Mutating an antibody against a MoaD/ThiS family protein

The chemical problem at this site is a mixture of surfaces. On the target, a MoaD/ThiS family protein from Candidatus Methanosuratincola, greasy helical side chains lie beside acids, arginines and glycine-containing loops. An antibody has to cover the nonpolar parts without leaving charges or backbone groups short of partners.

Target sequence: MGTVCVRLFADLRERAGRDRAILEFSDRPSIKEVLEKVLVEIPSLEGAVFKNGKFDESYKVMSGKELVPPADFGKKLSDGTVAILPPVSGG

Starting antibody Fv, heavy (VH) and light (VL): VH: EVQLQQSGPELVKPGASVKMSCKASGYDFDSSNIHWVKQKPGQGLEWIGFIIIFLGLTKYNEKFKGKATLTSDKSSSTAYMELSSLTSKDSAVYYCARWDPYIGAISYWGQGTTLTVSS VL: DVLMTQTPLSLPVSLGDQASISCRSSQSLEGDYPNNFLEWYLQKPGQSPKLLIYKASKLASGVPDRFSGSGSGTDFTLKISRVEAEDLGVYYCFQDFYSPYTFGGGTKLEIK

Here is the predicted structure of the unmutated complex.
Amino acid sequence: MGTVCVRLFADLRERAGRDRAILEFSDRPSIKEVLEKVLVEIPSLEGAVFKNGKFDESYKVMSGKELVPPADFGKKLSDGTVAILPPVSGG
Amino acid sequence: EVQLQQSGPELVKPGASVKMSCKASGYDFDSSNIHWVKQKPGQGLEWIGFIIIFLGLTKYNEKFKGKATLTSDKSSSTAYMELSSLTSKDSAVYYCARWDPYIGAISYWGQGTTLTVSS
Amino acid sequence: DVLMTQTPLSLPVSLGDQASISCRSSQSLEGDYPNNFLEWYLQKPGQSPKLLIYKASKLASGVPDRFSGSGSGTDFTLKISRVEAEDLGVYYCFQDFYSPYTFGGGTKLEIK
């Protein structure tokens, strides 16, 4: 069983009403699968970090200490911790 | 304007299954979730679950796992709920309702589908 | 499951009266921030429920301002400043913070 802790920061915590989600998977998930399950578990994230059920790619996803680019969301997760970070202001 | 048009009343025998529909119009069907709620005659409301239309993913109240199955058809803007192994306890009015991501709440309800399971 | 307890179960009123309905939850509906995941619905006889209040205190579109919601954490109140005939029906509170989402048992607002 794969347990993934998804950490939420800044305004995402307010939107979700919590600072994390603990997700259970039967197999090691991809980032894409983690993000989809977060929306199932915390639907209030729609309209913020999700738009029309799609992850807003202006948000950043960390797997452990590594930034995961959207092109790699299909890869299986190697760390049990994922963080969703708000967009970097100022460019 | 937002509308959720539910299928008509159902009279079924115990042990059968029924699939009821909820046709949406007046908004982008893919952009929001559809919730389902049970109301027994003269009683309160009980949340069944929801479906995320864009993804086809569902969340169920544990009490309804194995009883209810939620699906959708994007091409017809229609959500469905199938209830299986019907008993008299399943006789109720069933509502579909749109969850509005901008307010973060269920904002509009269909007119309800009455299910009667004859004993 | 989060238990939602409404009081009173029945509230007889005269038109023009102020009405107050209580909803208590078995767990706090206030997250890490001052958001409360609590809605109020009115179901008029023979109709489907309609949203009145979301996030405990925010008035839904098209709802008259004689309706107001207040409270936080586990204790919530819906008030109607001056009851009109169209306000009669059953009021439900609803929490959508903890799965399974749960409704209160309802409060019937009716004429004396």
């Amino acid at each position: 069983m794969g347990t993934v802790c998804v950490r939420l920061f800044a305004d995402l915590r307010e939107r979700a009403g919590r600072d994390r989600a603990i997700l259970e998977f039967s197999d090691r998930p991809s980032i894409k699968e983690v993000l989809e399950k977060v929306l199932v578990e915390i639907p209030s994230l729609e309209g913020a970090v999700f738009k029309n059920g799609k992850f807003d790619e202006s948000y950043k996803v960390m797997s452990g200490k590594e930034l995961v680019p959207p092109a790699d969301f299909g890869k299986k997760l190697s760390d049990g911790t994922v963080a969703i970070l708000p967009p970097v202001s100022g460019g | 304007e937002v509308q959720l048009q539910q299928s008509g009343p159902e009279l079924v025998k115990p042990g059968a299954s029924v699939k009821m529909s909820c046709k949406a119009s007046g908004y982008d069907f893919d952009s929001s979730n559809i919730h389902w709620v049970k109301q027994k005659p003269g009683q309160g409301l009980e949340w069944i679950g929801f479906i995320i239309i864009f993804l086809g993913l569902t969340k169920y109240n544990e009490k309804f796992k194995g009883k209810a199955t939620l699906t959708s058809d994007k091409s017809s803007s229609t959500a469905y709920m199938e209830l299986s192994s019907l008993t008299s306890k399943d006789s109720a009015v069933y509502y579909c309702a749109r969850w509005d991501p901008y307010i973060g709440a269920i904002s509009y309800w269909g007119q309800g589908t009455t299910l009667t399971v004859s004993s | 499951d989060v238990l939602m307890t409404q009081t009173p179960l029945s509230l007889p009123v005269s038109l023009g009266d102020q009405a107050s309905i209580s909803c208590r939850s078995s767990q706090s509906l206030e997250g890490d921030y001052p958001n409360n995941f609590l809605e109020w619905y009115l179901q008029k006889p023979g109709q489907s429920p309609k949203l009145l209040i979301y996030k405990a205190s925010k008035l839904a579109s098209g709802v008259p301002d004689r309706f107001s919601g207040s409270g936080s954490g586990t204790d919530f109140t819906l008030k109607i400043s001056r009851v009109e005939a169209e306000d009669l029906g059953v009021y439900y509170c609803f929490q959508d913070f903890y799965s399974p989402y749960t409704f209160g048992g309802g409060t019937k607002l009716e004429i004396k």

Residues are numbered sequentially along each chain, not by an antibody scheme. All structures and binding outcomes here are computed, and none is measured. Each mutant is built from and compared with the working design, the best so far.

1. Honestly, the heavy p.Leu57Ala and light p.Asp32Gly/p.Tyr33Asp mutant looks like a step backward in predicted binding. Beforehand, heavy Leu57 rests on target Glu36 and Val40, light Asp32 hydrogen-bonds to the backbone of target Gly17 and Asp19, and light Tyr33 lies against target Arg13 and Glu14. The mutant cannot be placed reliably. Swapping a ring for an acid beside Glu14 may hurt, but the causes cannot be separated.

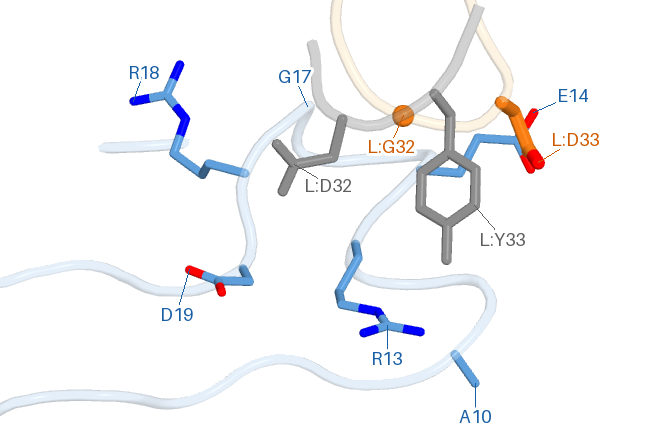
Light p.Asp32Gly/p.Tyr33Asp is overlaid on the earlier pose near target Arg13, Glu14, Gly17 and Asp19, with old side chains gray, new ones orange and target residues blue. In every panel, a dashed line is a polar contact in that particular model; the text follows the consensus of the predictions, so the two can differ.

2. What light p.Asp32Asn is predicted to do to binding is strengthen it. The CDR-L1 aspartate makes hydrogen bonds but sits close to a like charge, target Asp19. Asparagine keeps no steady contact, while light Tyr33 gains packing on target Arg18 and Asp19 and loses its Arg13 hydrogen bond. Heavy Phe50 also slips off target Val40. Relief of repulsion plausibly outweighs these losses, and the mutant becomes the working design.

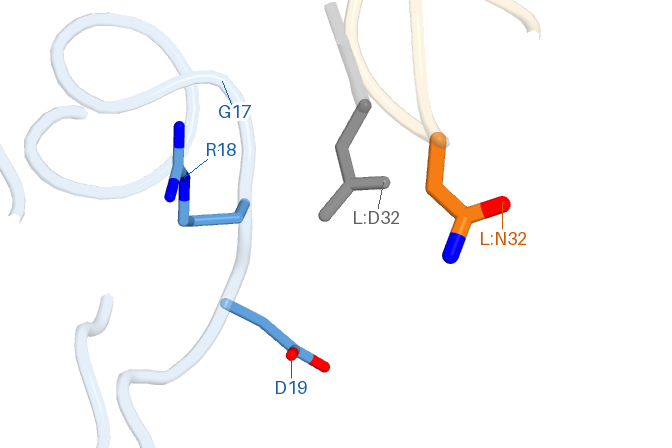
Light p.Asp32Asn is shown with target Gly17, Arg18 and Asp19.

3. In this model, light p.Phe37His appears to leave the binder far worse at binding the target. The CDR-L1 phenyl ring covers target Ala16 and Gly17, where a helix turns into a loop, and with histidine no dependable pose emerges. Such small residues leave backbone exposed, and a broad nonpolar face probably suits it better than a smaller, polar ring.

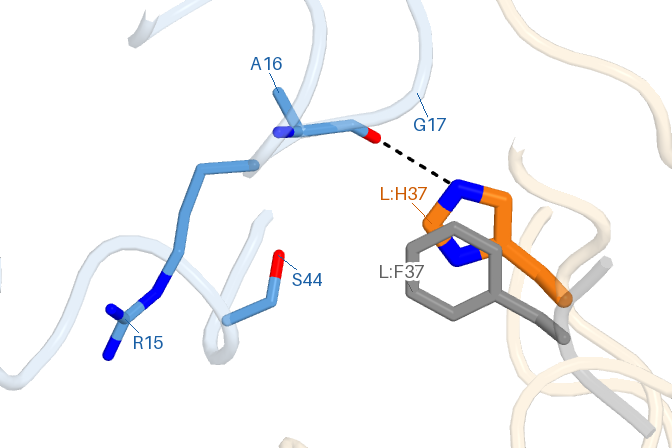
Light p.Phe37His is shown with target Arg15, Ala16, Gly17 and Ser44.

4. Per the model, heavy p.Phe54Ile/p.Pro101Leu with light p.Glu30Asp/p.Phe97Leu probably impairs recognition of the target severely. Heavy Phe54 normally meets target Asn52 and Gly53, heavy Pro101 meets target Glu46, and light Phe97 in CDR-L3 covers target Gly17 and Arg18. Light Glu30 is peripheral. The mutant's placement is uncertain, suggesting that staying hydrophobic is not enough when side-chain shapes change together.

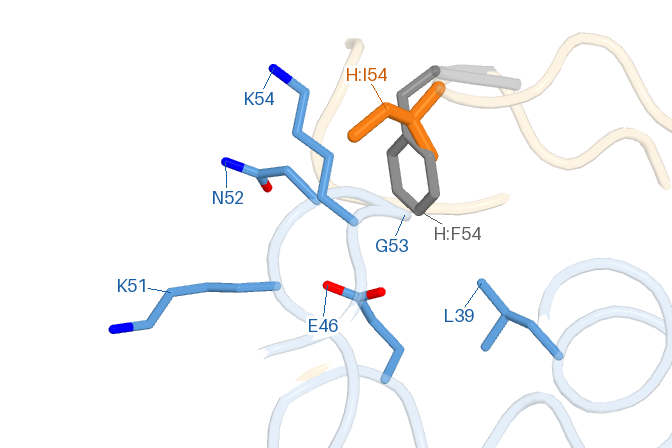
Heavy p.Phe54Ile is overlaid on the earlier pose near target Asn52, Gly53 and Lys54.

5. From what the model says, heavy p.Asn33Asp/p.Thr58Ser with light p.Gly31Ser likely diminishes binding greatly. The original residues only graze target Pro43, Val40 and Gly17, respectively, yet no credible complex results. These faint contacts do not explain the loss. A new charge near the nonpolar Pro43 or an altered loop shape could contribute.

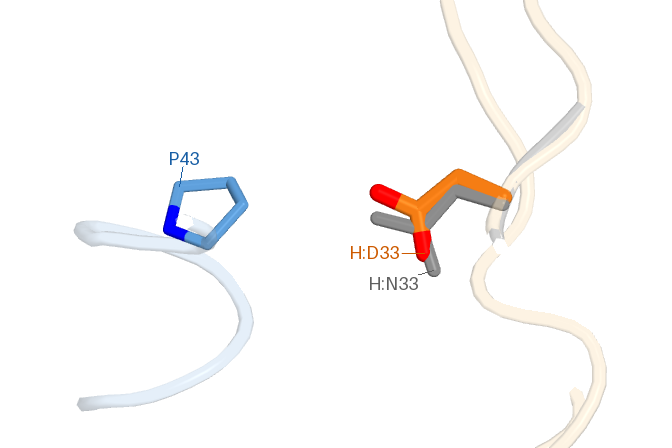
Heavy p.Asn33Asp is overlaid on the earlier pose beside target Pro43.

6. Honestly, the heavy p.Asp30Leu/p.Trp99Tyr and light p.Glu30Ser mutant looks like a large improvement in predicted binding. In CDR-H3, Trp99 lies across target Pro43, Ser44 and Glu46; tyrosine retains Pro43 and hydrogen-bonds to the Ser44 backbone. Heavy and light positions 30 still only skim target Asn52 and Gly17, and light Tyr33 leaves target Asp19. The new bond may help, as may shedding two acids near an acid-rich site. All three mutations enter the working design.

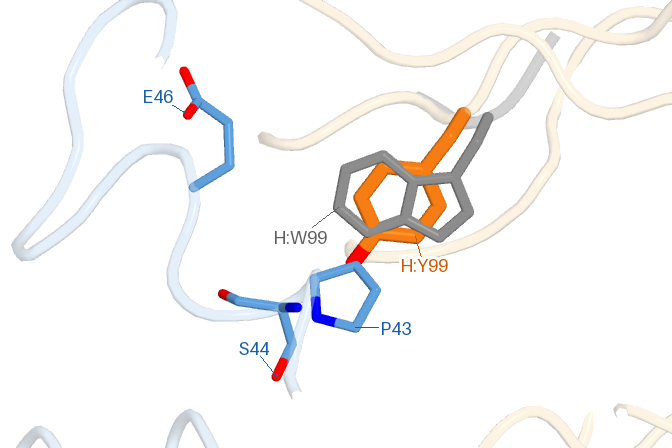
Heavy p.Trp99Tyr is shown with target Pro43, Ser44 and Glu46.

7. What heavy p.Gly104Ile does to computed binding is leave it about as is. The CDR-H3 glycine has no lasting contact, whereas isoleucine reaches target Arg15 and Ser44. Added contact need not pay, perhaps because a greasy group gains little against polar neighbours. Glycine stays.

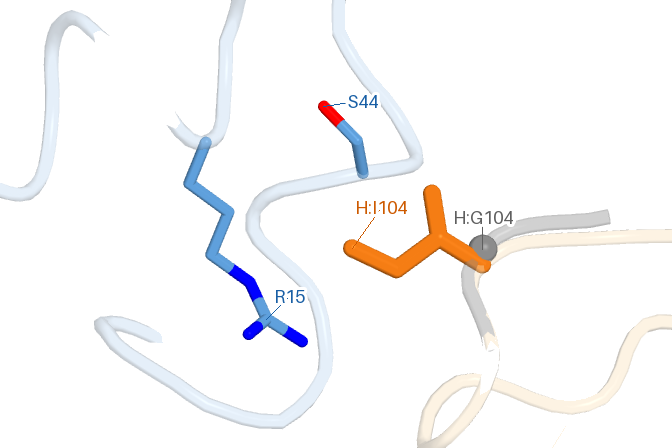
Heavy p.Gly104Ile is shown with target Arg15 and Ser44.

8. In this model, heavy p.Leu55Phe with light p.Gly31Ser/p.Phe37Trp appears to leave the binder much worse at binding the target. In the working design, heavy Leu55 touches target Glu36 and Gly53, light Gly31 brushes target Gly17, and light Phe37 fits against target Ala16, Gly17 and Ser44. The mutant has no trustworthy pose. Tryptophan may be too bulky there, although p.Gly31Ser also features in mutant 5.

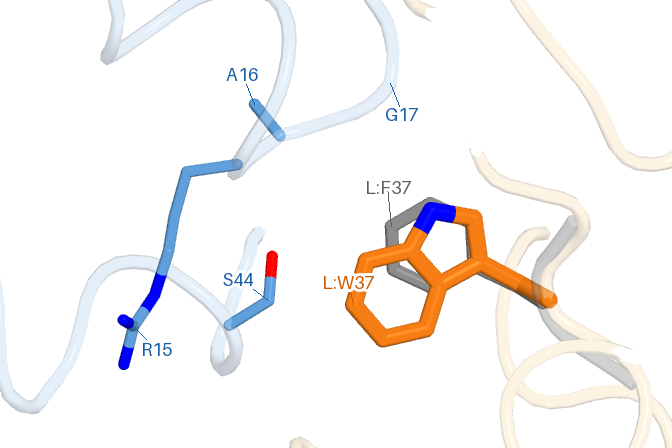
Light p.Phe37Trp is overlaid on the earlier pose near target Ala16, Gly17 and Ser44.

9. Per the model, heavy p.Phe54Trp/p.Pro101Asn with light p.Ser30Leu/p.Asn35Lys probably impairs recognition of the target badly. At stake are heavy Phe54's packing on target Asn52 through Lys54, the bond from heavy Pro101's backbone to target Arg15, and light Asn35's bond to the target Glu14 backbone. Light Ser30 is marginal. Lysine might seem a natural partner for Glu14, but the complex is too uncertain to reveal any pairing or single out a cause.

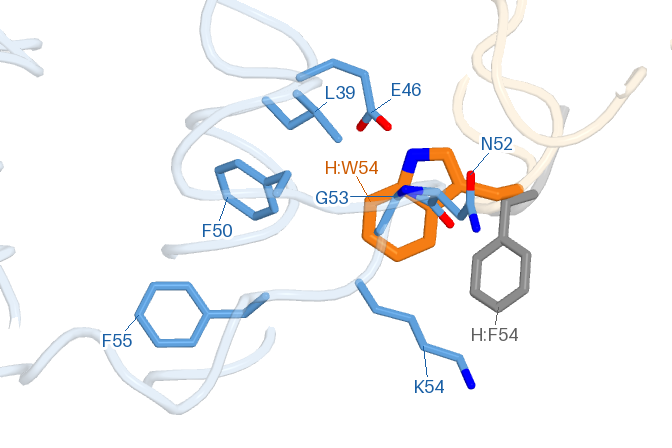
Heavy p.Phe54Trp is overlaid on the earlier pose near target Phe50, Asn52, Gly53 and Lys54.

10. From what the model says, light p.Phe37Ile likely diminishes binding sharply. With the ring gone from target Ala16, Gly17 and Ser44, no convincing pose remains. Histidine is flat but polar, and isoleucine is nonpolar but branched, so these single mutants together suggest that the position needs both the shape and the greasiness of phenylalanine.

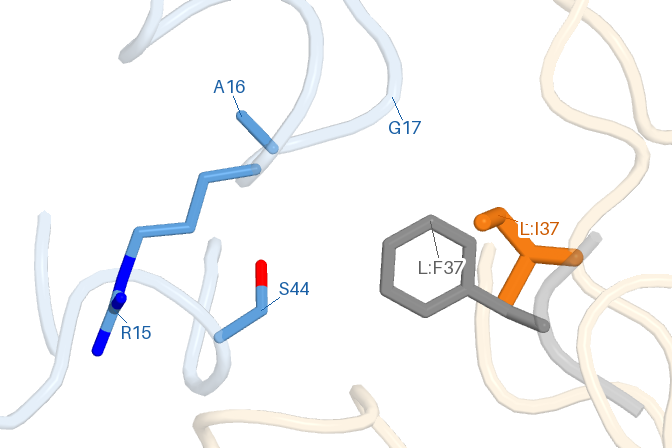
Light p.Phe37Ile is shown with target Arg15, Ala16, Gly17 and Ser44.

11. Honestly, the heavy p.Phe50Ile/p.Leu55Met and light p.Tyr33Glu mutant looks like a long step backward in predicted binding. Heavy Phe50 ordinarily covers target Val40 and Pro43, heavy Leu55 meets target Glu36 and Gly53, and light Tyr33 spans target Arg13, Glu14, Gly17 and Arg18. How the mutant sits is unresolved. Losing aromatic cover on both chains is a plausible cause.

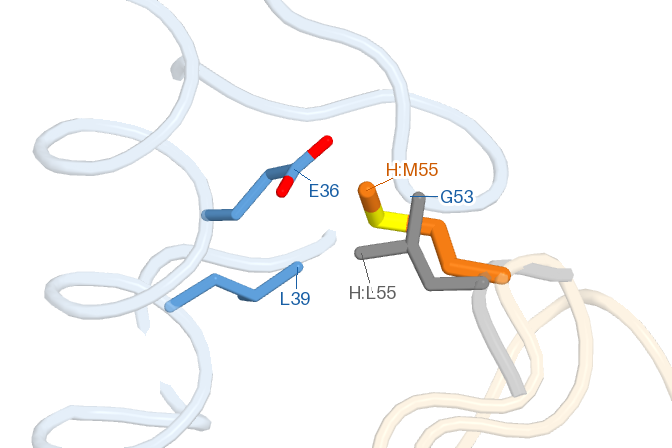
Heavy p.Leu55Met is shown with target Glu36, Leu39 and Gly53.

12. What heavy p.Asp28Thr with light p.Tyr33Asp/p.Phe37His is expected to do to binding is weaken it drastically. Heavy Asp28 hardly reaches target Asn52, but both light-chain rings cover the region around target Gly17, and the mutant cannot be positioned with confidence. Because p.Phe37His is already damaging alone, this says little about the other mutations.

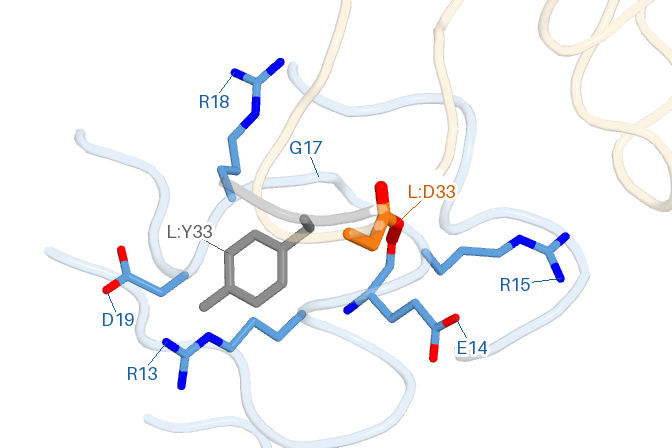
Light p.Tyr33Asp is shown with target Arg13, Glu14, Gly17 and Arg18.

13. In this model, heavy p.Leu57Ala appears to leave the binder no better or worse at binding the target. The CDR-H2 leucine rests on target Val40, which alanine only brushes, and heavy Phe54 loses target Asn52. These contacts seem dispensable, hinting that the light-chain mutations account for the decline in mutant 1, though the background differs. Leucine is retained.

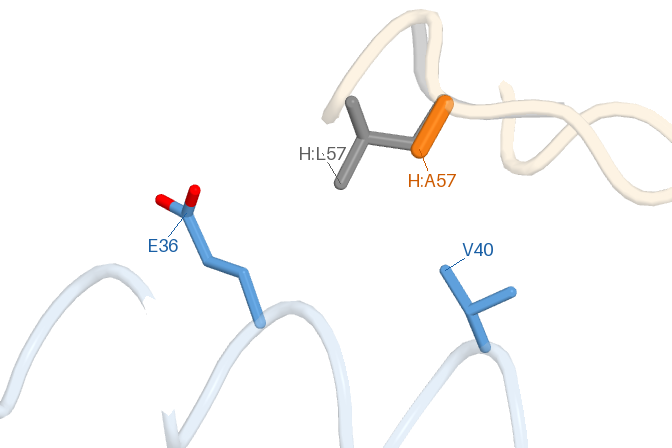
Heavy p.Leu57Ala is shown with target Glu36 and Val40.

14. Per the model, heavy p.Ser31Asp/p.Phe54Tyr with light p.Asn35Ile probably impairs recognition of the target. Heavy Tyr54 keeps phenylalanine's contacts, and heavy Asp31, like serine, just reaches target Glu46 and Asn52. Light Ile35 packs on target Glu14 but cannot make asparagine's bond to its backbone, and light Pro34 loses Glu14. The missing bond and the extra acid near Glu46 are both reasonable suspects.

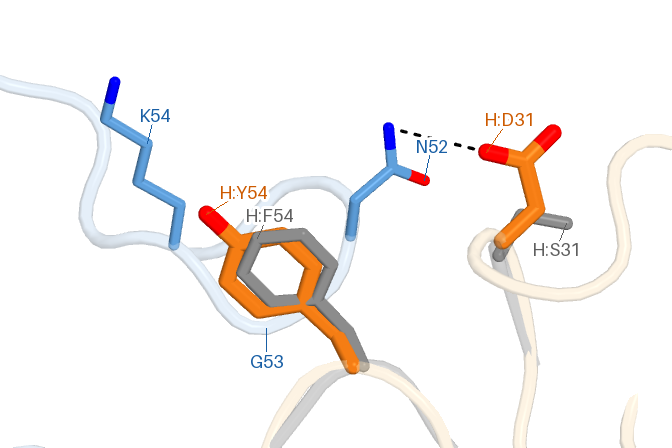
Heavy p.Ser31Asp/p.Phe54Tyr is shown with target Asn52, Gly53 and Lys54.

15. From what the model says, heavy p.Leu30Ser/p.Ser31Leu/p.Pro101Ala likely diminishes binding a great deal. Position 30 loses its slight touch on target Asn52, while Leu31 now packs there. Ala101 keeps target Glu46 but loses the backbone hydrogen bond to target Arg15, and light Phe37 parts from target Ser44. Alanine has the same carbonyl as proline, so proline's rigidity may be what aims it, although no mutant tests this alone.

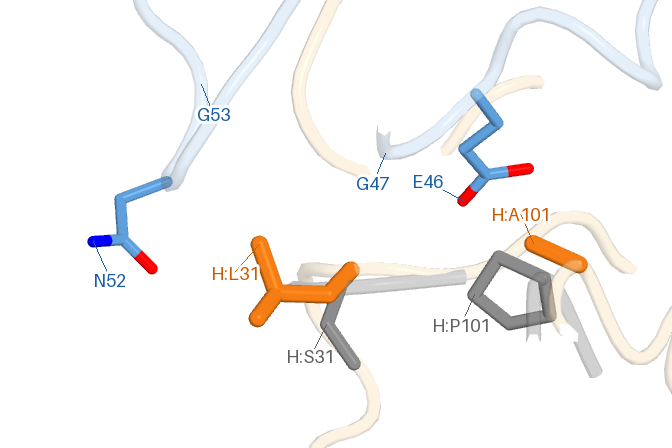
Heavy p.Ser31Leu/p.Pro101Ala is shown with target Glu46, Gly47, Asn52 and Gly53.

16. Honestly, the heavy p.Phe50Arg/p.Tyr99Phe and light p.Phe37Tyr mutant looks like a major setback in predicted binding. It puts a charge where heavy Phe50 covers target Val40 and Pro43, removes the heavy Tyr99 hydroxyl that bonds to target Ser44, and adds a hydroxyl to the ring over target Ala16 and Gly17. No reliable arrangement is found, and any of these polarity changes could be responsible.

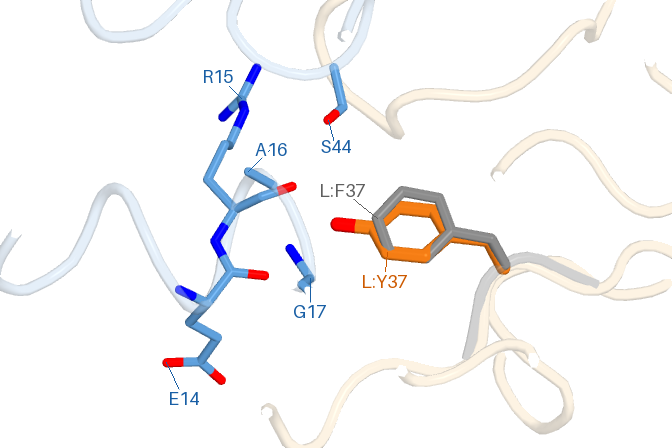
Light p.Phe37Tyr is overlaid on the earlier pose near target Ala16, Gly17 and Ser44.

17. What heavy p.Asn33Thr/p.Tyr102Asp with light p.Gly31Gln is predicted to do to binding is strengthen it. Light Gly31 only grazes target Gly17, whereas glutamine makes a backbone-to-backbone hydrogen bond with it and lies against target Arg18. Heavy Thr33 gives up a faint touch on target Pro43, and heavy position 102 has no steady contact either way. Glutamine offers the most visible explanation, but is not isolated. All three are carried forward.

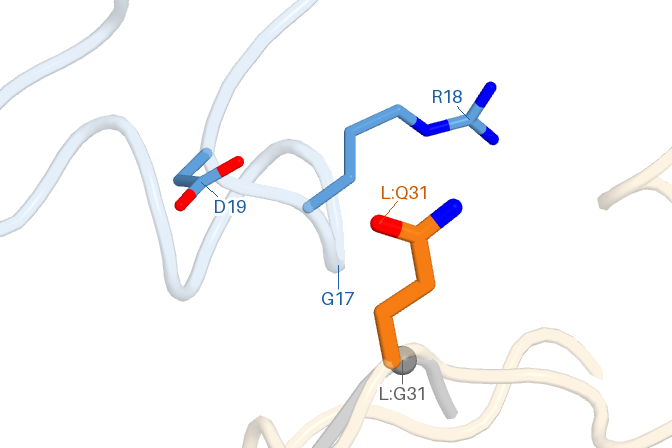
Light p.Gly31Gln is shown with target Gly17, Arg18 and Asp19.

18. In this model, heavy p.Ser31Lys/p.Phe54Pro/p.Leu55Phe with light p.Ser30Thr appears to leave the binder better at binding the target. Heavy Pro54 largely gives up phenylalanine's packing on target Asn52 through Lys54. Next door, heavy Phe55 packs on target Leu39, Phe50, Gly53 and Lys54, where leucine made only glancing contact. Heavy Lys31 has no steady partner, and light Thr30 still skims target Gly17. Moving the ring along CDR-H2 may give it a greasier seat. Since p.Leu55Phe also occurs in mutant 8, its companions evidently matter. All four join the working design.

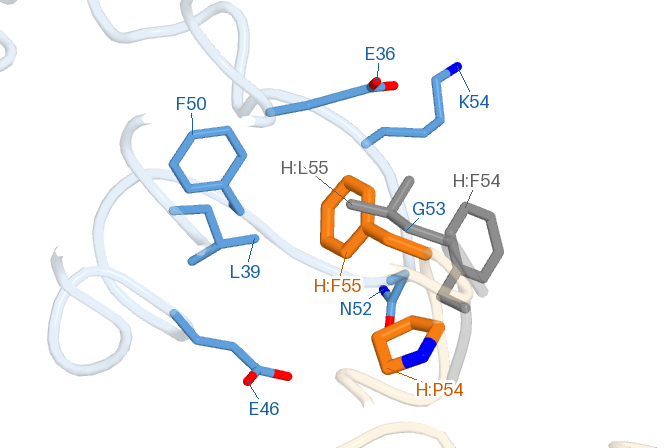
Heavy p.Phe54Pro/p.Leu55Phe is shown with target Leu39, Phe50, Gly53 and Lys54.

Mutant 18 is the best design overall, with a confidently modelled interface and far better predicted binding than the start. It combines the mutations of mutants 2, 6, 17 and 18.

Final sequence: VH: EVQLQQSGPELVKPGASVKMSCKASGYDFLKSTIHWVKQKPGQGLEWIGFIIIPFGLTKYNEKFKGKATLTSDKSSSTAYMELSSLTSKDSAVYYCARYDPDIGAISYWGQGTTLTVSS VL: DVLMTQTPLSLPVSLGDQASISCRSSQSLTQNYPNNFLEWYLQKPGQSPKLLIYKASKLASGVPDRFSGSGSGTDFTLKISRVEAEDLGVYYCFQDFYSPYTFGGGTKLEIK

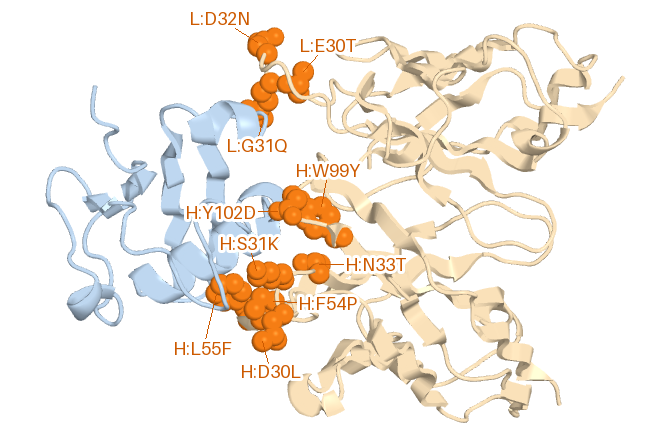
The whole final complex shows the target in pale blue and the binder in pale orange, with side chains that differ from the start as orange spheres.

For this target, the predictions favor aromatic cover edged with hydrogen bonds to backbone. Around target Arg13 through Arg18, the clearest requirement is phenylalanine at light 37. Light Tyr33 and Phe97 extend that cover, while light Gln31 and Asn35 bond to the target backbone. On the heavy chain, the favored design sets Phe50 and Ile52 against the nonpolar patch of target Leu39, Val40 and Pro43, and pairs Lys59 with target Glu41. It has a ring at 55 beside Pro54, Tyr99 bonding to target Ser44, and a rigid Pro101 bonding to target Arg15. Most of these choices are tested only in combination, and heavy Ile52 and Lys59 are never varied.

The predictions disfavor an acid at light 32 near target Asp19 and a polar or branched replacement at light 37. Less directly, they argue against an acid at light 33 and against replacing heavy Phe50 or Pro101. Extra bulk at heavy 57 or 104 is expected to buy little.